The starting design was an antibody Fv set against a NusA-like transcription elongation factor from the Asgard group, with both antibody chains gathered around a short, largely helical stretch of the target. Every structure and binding verdict here came from computation, not measurement.

Target: MKLPICVIDAQTNTLCRKCKQLYREGKISDIDIEISKIIIDASKSSKDLKGISFYSSYELSDVVMVITRKQDVALLSSPEIVDKIKQNTQKEVRFLEKTNNPKKLVESLLDPVPIVNVTTLYLPPFSDKEYKIEIEKKFKGKLPIPEEIIVQTITSVLDTEAYIEFV

Starting design: VH: QVQLQQSGAELVRPGTSVKVSCKASGYNFEDSELEWIKQRPGQGLEWIGVIDPEDGDTNYNEKFRVKATLTADKSSSTAYMQLSSLTSDDSAVYFCARFPYFYWGQGTLVTVSA VL: DIVMTQAAPSVPVTPGESVSISCRSSKSLDERILGNPLFWFLQRPGQSPQVLIYRASDRASGVPDRFSGSGSGTAFTLRISRVEAEDVGVYYCMQNYDDSNTFGSGTRLEIK

Backbone model:
């Protein structure tokens, strides 16, 4: 089992020195810790969960994004886990495959809506990185998730500003 | 079964160094931090520091930052504490413990004989 | 460093009675997500310390239910009901709130 905190920390509900430092630095969050505890508790009755990887999570304005492996989505999507996340946050839950590729991330968010392109921009004077996401105009107002949530997800997961352009 | 087996008692001279070992078994050595605690005869417990066996990262009680050096060997699942420039104040029992302290080594007596 | 104070160096008790051991911290140990990172240990003569309580009130596995922990903020209490002869030893509190752990000075439990 892989978690954003040490497994022993989630099992004992007590953070070790390294995880406390990561928490104070903002590298792990309250929602990371809560989901880790939920998974540990569920693993007491489901041995299949002992092999999963949970990498990170992001609590956005109306959804909690859970980053995992593609093969773990089915196990982690169980009502026991998802219902507890919903109870704690009052938000919907979505699972995403871990990726550093902005195009792959946007494709997973927008499926089955296709994207035209994702372009990396380097803005003067400091060459700051930004992603431009191009979607066909015919899909404006028809996206499976709100534009704001797409942008928040990319900004949070890839630590890079992003915007959508309908073409 | 989780077990922490420490090296045997040491009788050493002032000004020298000593190295105490703590061999872990019954769990994945890299998965949790190991901590070291000092207890002088008839006295309380004193935290020395912690090591993460995964990457060798350490943190020390400032009192021990020069005195103690913590290391770990992943291949042997063994943590080490070296004490330098020994004085009679270093005569104590030294424990290793696994975070969050459910498992302790049996202790290693270090006697610094003047 | 957070100073942990155990005001009583020893506490006498009659077998079968209850006793309380106090511990105070120089700083609040309350955490929003972490709970109270306060530990209680028993060290019996000639033995390694044994954790009794963690998170201020959670009993470690195998510890009898006659041991209980309570408190928050800066004040914590270990209660031992129906004290037995095997409970003789020194009781330490310890904080694991910040980067540096600190122990209290210990409270010796003595049978009258």
């Amino acid at each position: 089992m892989k978690l954003p905190i040490c497994v022993i920390d989630a099992q004992t509900n007590t953070l070790c020195r390294k995880c406390k430092q990561l928490y104070r630095e903002g590298k792990i969050s309250d929602i990371d810790i809560e989901i880790s505890k939920i998974i540990i508790d569920a693993s007491k009755s489901s041995k299949d969960l002992k092999g999963i990887s949970f990498y990170s999570s992001y609590e956005l304005s109306d959804v909690v994004m859970v980053i995992t492996r593609k093969q773990d989505v089915a196990l982690l999507s169980s009502p026991e886990i998802v219902d507890k996340i919903k109870q704690n946050t009052q938000k919907e839950v979505r699972f995403l495959e871990k990726t550093n590729n902005p195009k792959k991330l946007v494709e997973s968010l927008l499926d089955p809506v296709p994207i035209v392109n994702v372009t990396t921009l380097y803005l003067p004077p400091f060459s700051d990185k930004e992603y431009k996401i191009e979607i066909e105009k015919k899909f404006k107002g028809k996206l499976p998730i709100p534009e704001e949530i797409i942008v928040q997800t990319i900004t949070s997961v890839l630590d890079t500003e992003a915007y959508i352009e309908f073409v | 079964q989780v077990q922490l087996q420490q090296s045997g008692a040491e009788l050493v001279r002032p000004g020298t160094s000593v190295k105490v070992s703590c061999k872990a078994s019954g769990y994945n050595f890299e998965d949790s931090e190991l901590e070291w605690i000092k207890q002088r005869p008839g006295q309380g417990l004193e935290w020395i520091g912690v090591i993460d066996p995964e990457d060798g990262d350490t943190n020390y009680n400032e009192k021990f930052r020069v005195k103690a050096t913590l290391t770990a060997d992943k291949s042997s699942s063994t943590a080490y504490m070296q004490l330098s420039s020994l004085t009679s104040d270093d005569s104590a029992v030294y424990f290793c413990a696994r975070f969050p302290y459910f498992y302790w080594g049996q202790g290693t007596l270090v006697t610094v004989s003047a | 460093d957070i100073v942990m104070t155990q005001a009583a160096p020893s506490v006498p008790v009659t077998p079968g009675e209850s006793v309380s051991i106090s511990c105070r911290s120089s700083k609040s140990l309350d955490e929003r997500i972490l709970g109270n990172p306060l530990f209680w240990f028993l060290q019996r003569p000639g033995q390694s310390p044994q954790v009794l309580i963690y998170r201020a009130s959670d009993r470690a596995s195998g510890v009898p239910d006659r041991f209980s922990g309570s408190g928050s903020g800066t004040a914590f209490t270990l209660r031992i009901s129906r004290v037995e002869a095997e409970d003789v030893g020194v009781y330490y509190c310890m904080q694991n709130y910040d980067d540096s752990n600190t122990f209290g000075s210990g409270t010796r439990l003595e049978i009258k």

Numbering runs sequentially along each chain. Acidic heavy-chain residues faced target R17 and K18, while CDR-H3 lay across target I8, T12 and T14 to C16. The light chain reached from target T12 to I33.

## Trial 1: Y54L and D98E

Light-chain Y54L replaced a framework ring resting on target T12, and light-chain D98E lengthened an acid that grazed target K20 and R24. The pair was predicted to be neutral and was not kept. L54 only brushed target T14, and E98 stayed peripheral, suggesting the tyrosine contact was dispensable.

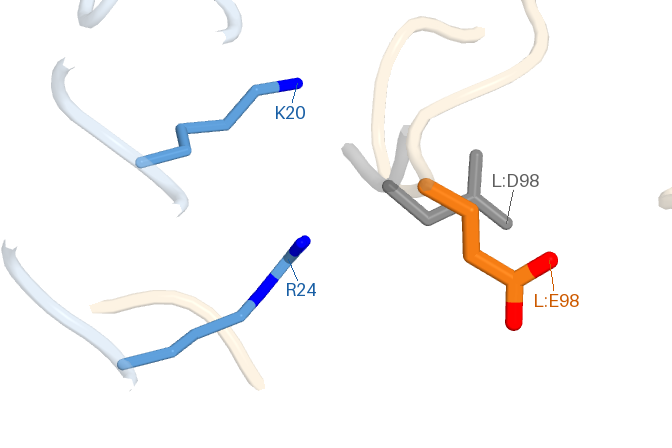
Light-chain D98E beside target K20 and R24, with the old side chain gray, the new one orange and target residues blue. Dashes in these pictures mark polar contacts in a single prediction; only those that persist from model to model count as bonds in the text.

## Trial 2: CDR-H3 and the light-chain loops

Heavy-chain F99P and P100Q changed the residues covering target T14 to C16 and target I8 and T12, respectively. Light-chain I33T altered a contact with target Y23 and I33, and light-chain Y97D a residue whose backbone bonded to target K20 and R24. Predicted binding was far weaker, and the model could not place the antibody reliably. Lost nonpolar surface is a plausible cause.

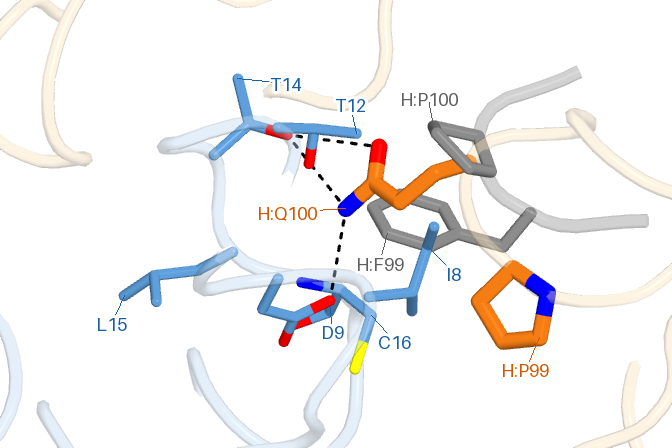
Heavy-chain F99P and P100Q near target I8, T12 and T14 to C16.

## Trial 3: N59G and P100K

Heavy-chain N59G removed a side chain lying against target R17, while heavy-chain P100K put a charge where proline met target I8 and T12. This was a far poorer predicted binder, with no dependable binding position. Either swap could be responsible, since glycine can loosen a loop and lysine is costly to bury.

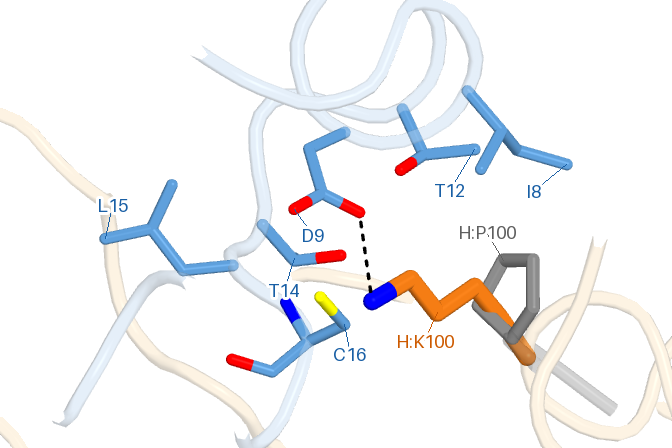
Heavy-chain P100K near target I8 and T12.

## Trial 4: Two arginines, S32G and D55E

Heavy-chain S32G and D55E changed a glancing contact with target I8 and a salt bridge to target K18. Light-chain L34R replaced a leucine against target L15 and K20, and light-chain Y54R the ring on target T12. Predicted binding held about level, so the running best stayed.

Light-chain R34 formed salt bridges with target D30 and E34, though close to the positive K37, and R54 bonded to the target T12 backbone. Heavy-chain E55 lost hold of target K18, and heavy-chain D57 its bridge to target R17. Gains and losses may have cancelled.

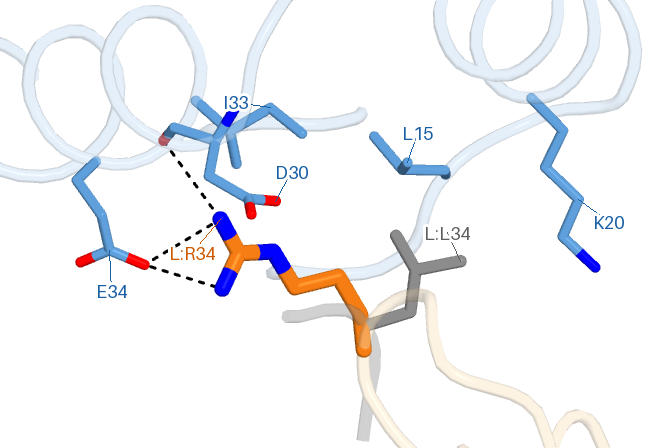
Light-chain L34R among target L15, K20, D30, I33 and E34.

## Trial 5: D31W and three light-chain swaps

Heavy-chain D31W enlarged a residue skimming target C6 and I8. Light-chain Y54K, N96Q and D98N changed, in turn, the contact with target T12, hydrogen bonds to target K20, and a faint touch on target K20 and R24. The modelled interaction got weaker.

W31 gained no real contact, K54 bonded to the target T12 backbone, and N98 made no lasting contact. Q96 kept its backbone bond to target K20, but its side chain turned to the target L15 backbone. Asparagine's shorter reach may suit that lysine better.

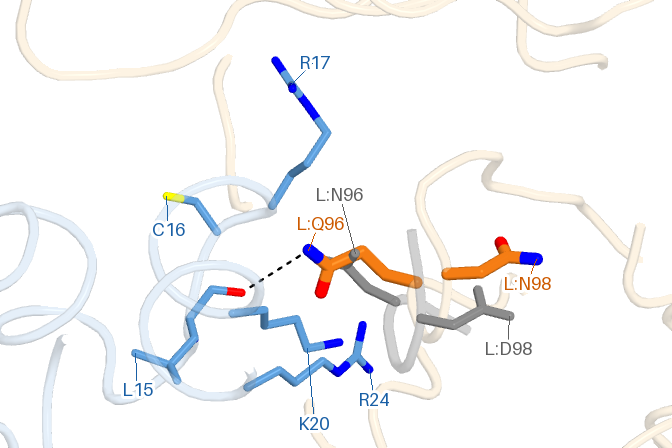
Light-chain N96Q and D98N near target L15, K20 and R24.

## Trial 6: E33H and D55L

Heavy-chain E33H replaced an acid that lay against target C16, bridged to R17 and bonded to the R17 and K18 backbone. Heavy-chain D55L removed a salt bridge to target K18. By the model, the design was much less likely to bind, and no convincing complex emerged. Stripping negative charge from beside this basic patch probably explains it.

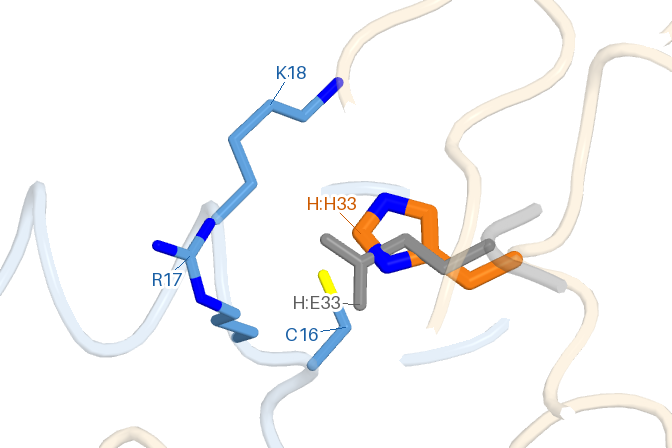
Heavy-chain E33H beside target C16, R17 and K18.

## Trial 7: N59G and F99L

Heavy-chain N59G again removed a contact with target R17, now alongside heavy-chain F99L, which shrank the residue over target T14 to C16. The combination was predicted to be strongly deleterious, leaving the docking uncertain. Leucine may not fill the ring's space, but N59G was also present in the steep drop of trial 3.

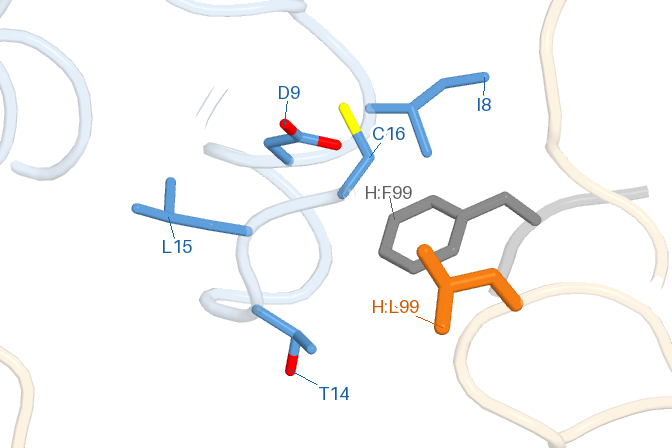
Heavy-chain F99L near target T14, L15 and C16.

## Trial 8: N59E and I33P

Heavy-chain N59E placed an acid against target R17, and light-chain I33P changed the residue touching target Y23 and I33. Predicted binding was essentially unchanged, and neither swap was kept. E59 still leaned on the arginine without forming a salt bridge, while P33 met target Y23 and D30. Preserved packing may have been enough at both sites.

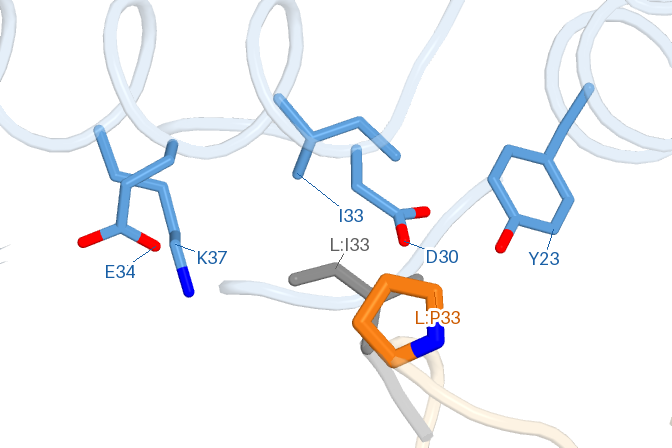
Light-chain I33P near target Y23, D30 and I33.

## Trial 9: Three tyrosines and a leucine

Heavy-chain D52Y removed a salt bridge to target K18, and heavy-chain F99Y and P100L enlarged the residues over target I8, T12 and T14 to C16. Light-chain R55Y replaced an arginine bonded to the target N13 backbone. The modelled interaction got far weaker, with no trustworthy arrangement of the partners. Crowding and the missing charge pair are both candidates.

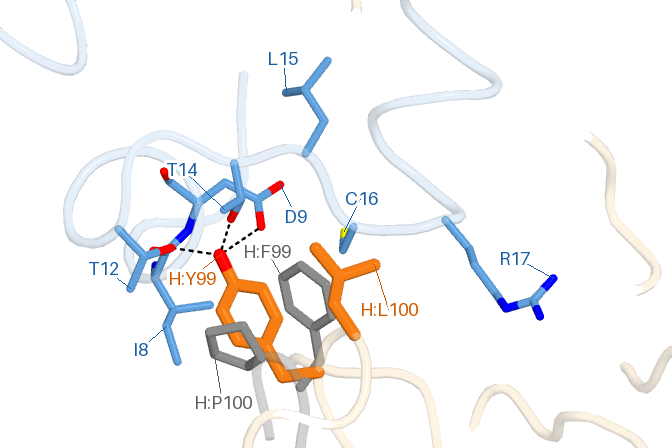
Heavy-chain F99Y and P100L near target I8, T12 and T14 to C16.

## Trial 10: D31S, F99Y, F102W and N96R

Heavy-chain D31S changed a marginal contact with target C6 and I8, while heavy-chain F99Y and F102W enlarged the rings against target T14 to C16 and target T12. Light-chain N96R replaced a hydrogen-bond partner of target K20. The result was a much poorer predicted binder that the model could not confidently dock. Bigger rings may not fit, and arginine could repel the lysine.

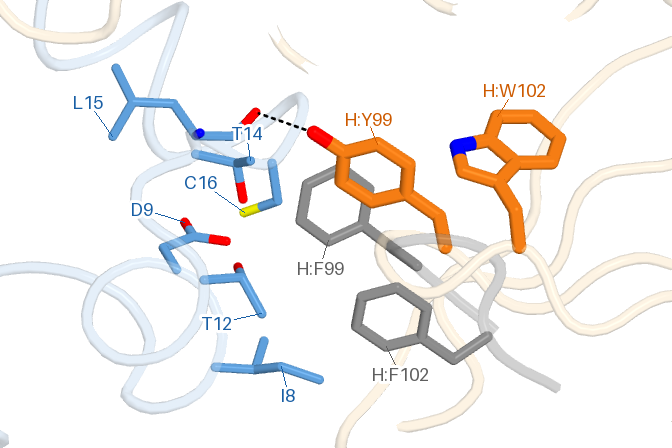
Heavy-chain F99Y and F102W near target T12 and T14 to C16.

## Trial 11: E31L and R32G

Light-chain E31L replaced an acid with no stable contact, and light-chain R32G removed a salt bridge to target D30. Predicted binding was stronger, and this became the running best.

L31 settled against target K20 and Y23, G32 made no contact, and light-chain I33 shifted from target Y23 toward D30. Leucine suits a tyrosine ring and a lysine's hydrocarbon stem, and glycine may have let the loop adjust. Neither swap was tested alone.

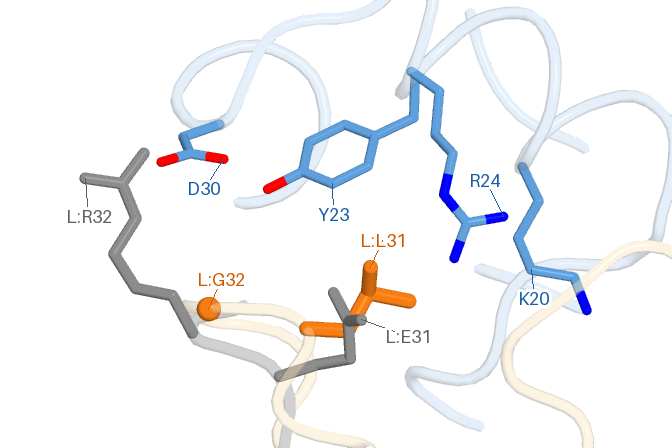
Light-chain E31L and R32G near target K20, Y23 and D30.

## Trial 12: P100T and N96I

Heavy-chain P100T changed the proline against target I8 and T12, and light-chain N96I the asparagine bonded to target K20. By the model, binding became less likely. T100 kept only target T12, I96 kept only its backbone bond, and light-chain L31 slipped off target K20. As in trial 5, losing both the I8 contact and the side-chain bond to K20 may have mattered.

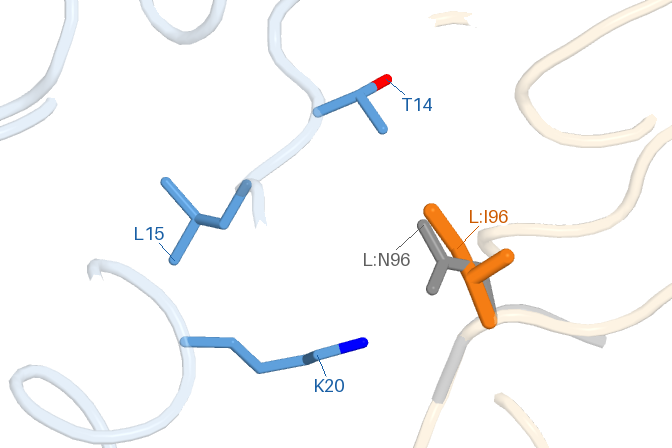
Light-chain N96I near target T14, L15 and K20.

## Trial 13: E33M and three light-chain swaps

Heavy-chain E33M removed the acid bridging to target R17. Light-chain I33Y, R55P and Y97R changed residues touching target D30, I33 and E34, target N13, and target R24, respectively. The set was predicted to be deleterious.

Light-chain Y33 added hydrogen bonds to target D30 and E34. However, heavy-chain M33 touched only target C16, P55 let go of target N13, and R97 kept just its backbone bond. Losses, particularly around target R17, probably outweighed the gains.

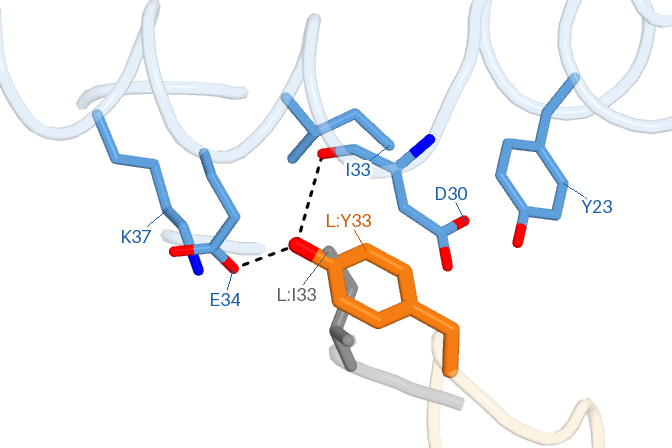
Light-chain I33Y among target Y23, D30, I33 and E34.

## Trial 14: S32A, L34M, D99L and S100P

Heavy-chain S32A changed a residue grazing target I8. Heavy-chain L34M and light-chain D99L and S100P changed residues with no lasting contact in the running best. The modelled interaction got stronger, and all four swaps were kept.

L99 came to rest against target R17, light-chain D98 gained a salt bridge to target R24, and heavy-chain D57 added a backbone bond to target R17. A32 still grazed target I8, while M34 and P100 stayed out of contact. Leucine along the arginine's stem and a proline-stiffened loop may have helped, though no swap was isolated.

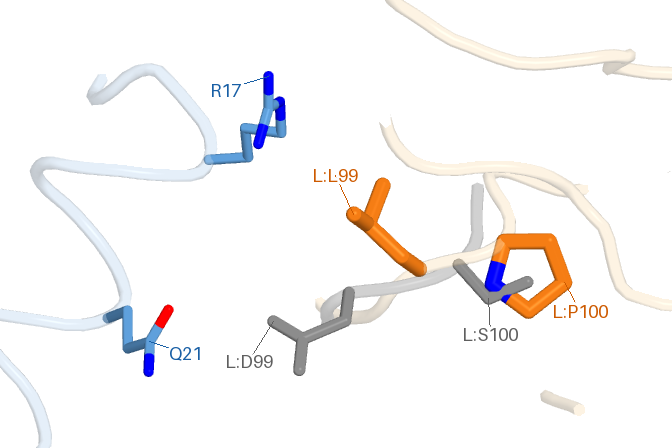
Light-chain D99L and S100P near target R17 and Q21.

## What the target wants

The trial 14 design was the overall best, a far better predicted binder than the start, with a confidently modelled interface. It carried heavy-chain S32A and L34M and light-chain E31L, R32G, D99L and S100P.

Final design: VH: QVQLQQSGAELVRPGTSVKVSCKASGYNFEDAEMEWIKQRPGQGLEWIGVIDPEDGDTNYNEKFRVKATLTADKSSSTAYMQLSSLTSDDSAVYFCARFPYFYWGQGTLVTVSA VL: DIVMTQAAPSVPVTPGESVSISCRSSKSLDLGILGNPLFWFLQRPGQSPQVLIYRASDRASGVPDRFSGSGSGTAFTLRISRVEAEDVGVYYCMQNYDLPNTFGSGTRLEIK

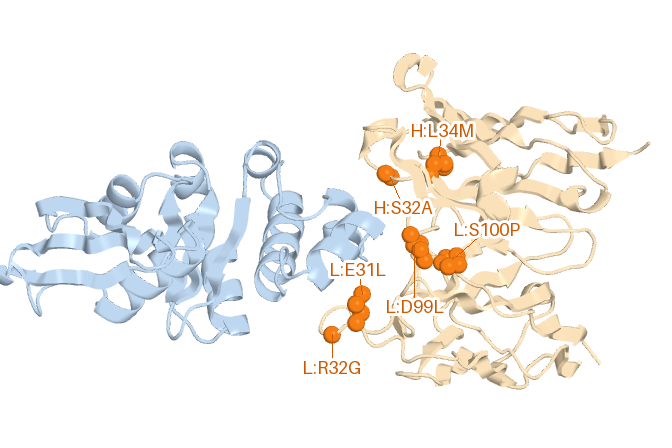
The whole final complex, with the target pale blue, the binder pale orange and side chains that differ from the start as orange spheres.

The predictions favored acids at heavy-chain 33, 52, 55 and 57 around target R17 and K18, with a side chain retained at heavy-chain 59. They also favored heavy-chain F99, P100 and F102 over target I8, T12 and T14 to C16. In the light chain, the preferred set was N96 bonding to target K20, R55 and Y97 holding target N13 and R24, and leucines at 31 and 99 against target K20, Y23 and R17.

Because swaps always came in groups, individual preferences remain inferences. Still, the predictions argued against removing the heavy-chain E33 charge, putting glycine at heavy-chain 59, or replacing heavy-chain F99, heavy-chain P100 or light-chain N96. The predicted gains came with that core intact and nonpolar contacts added at its edges.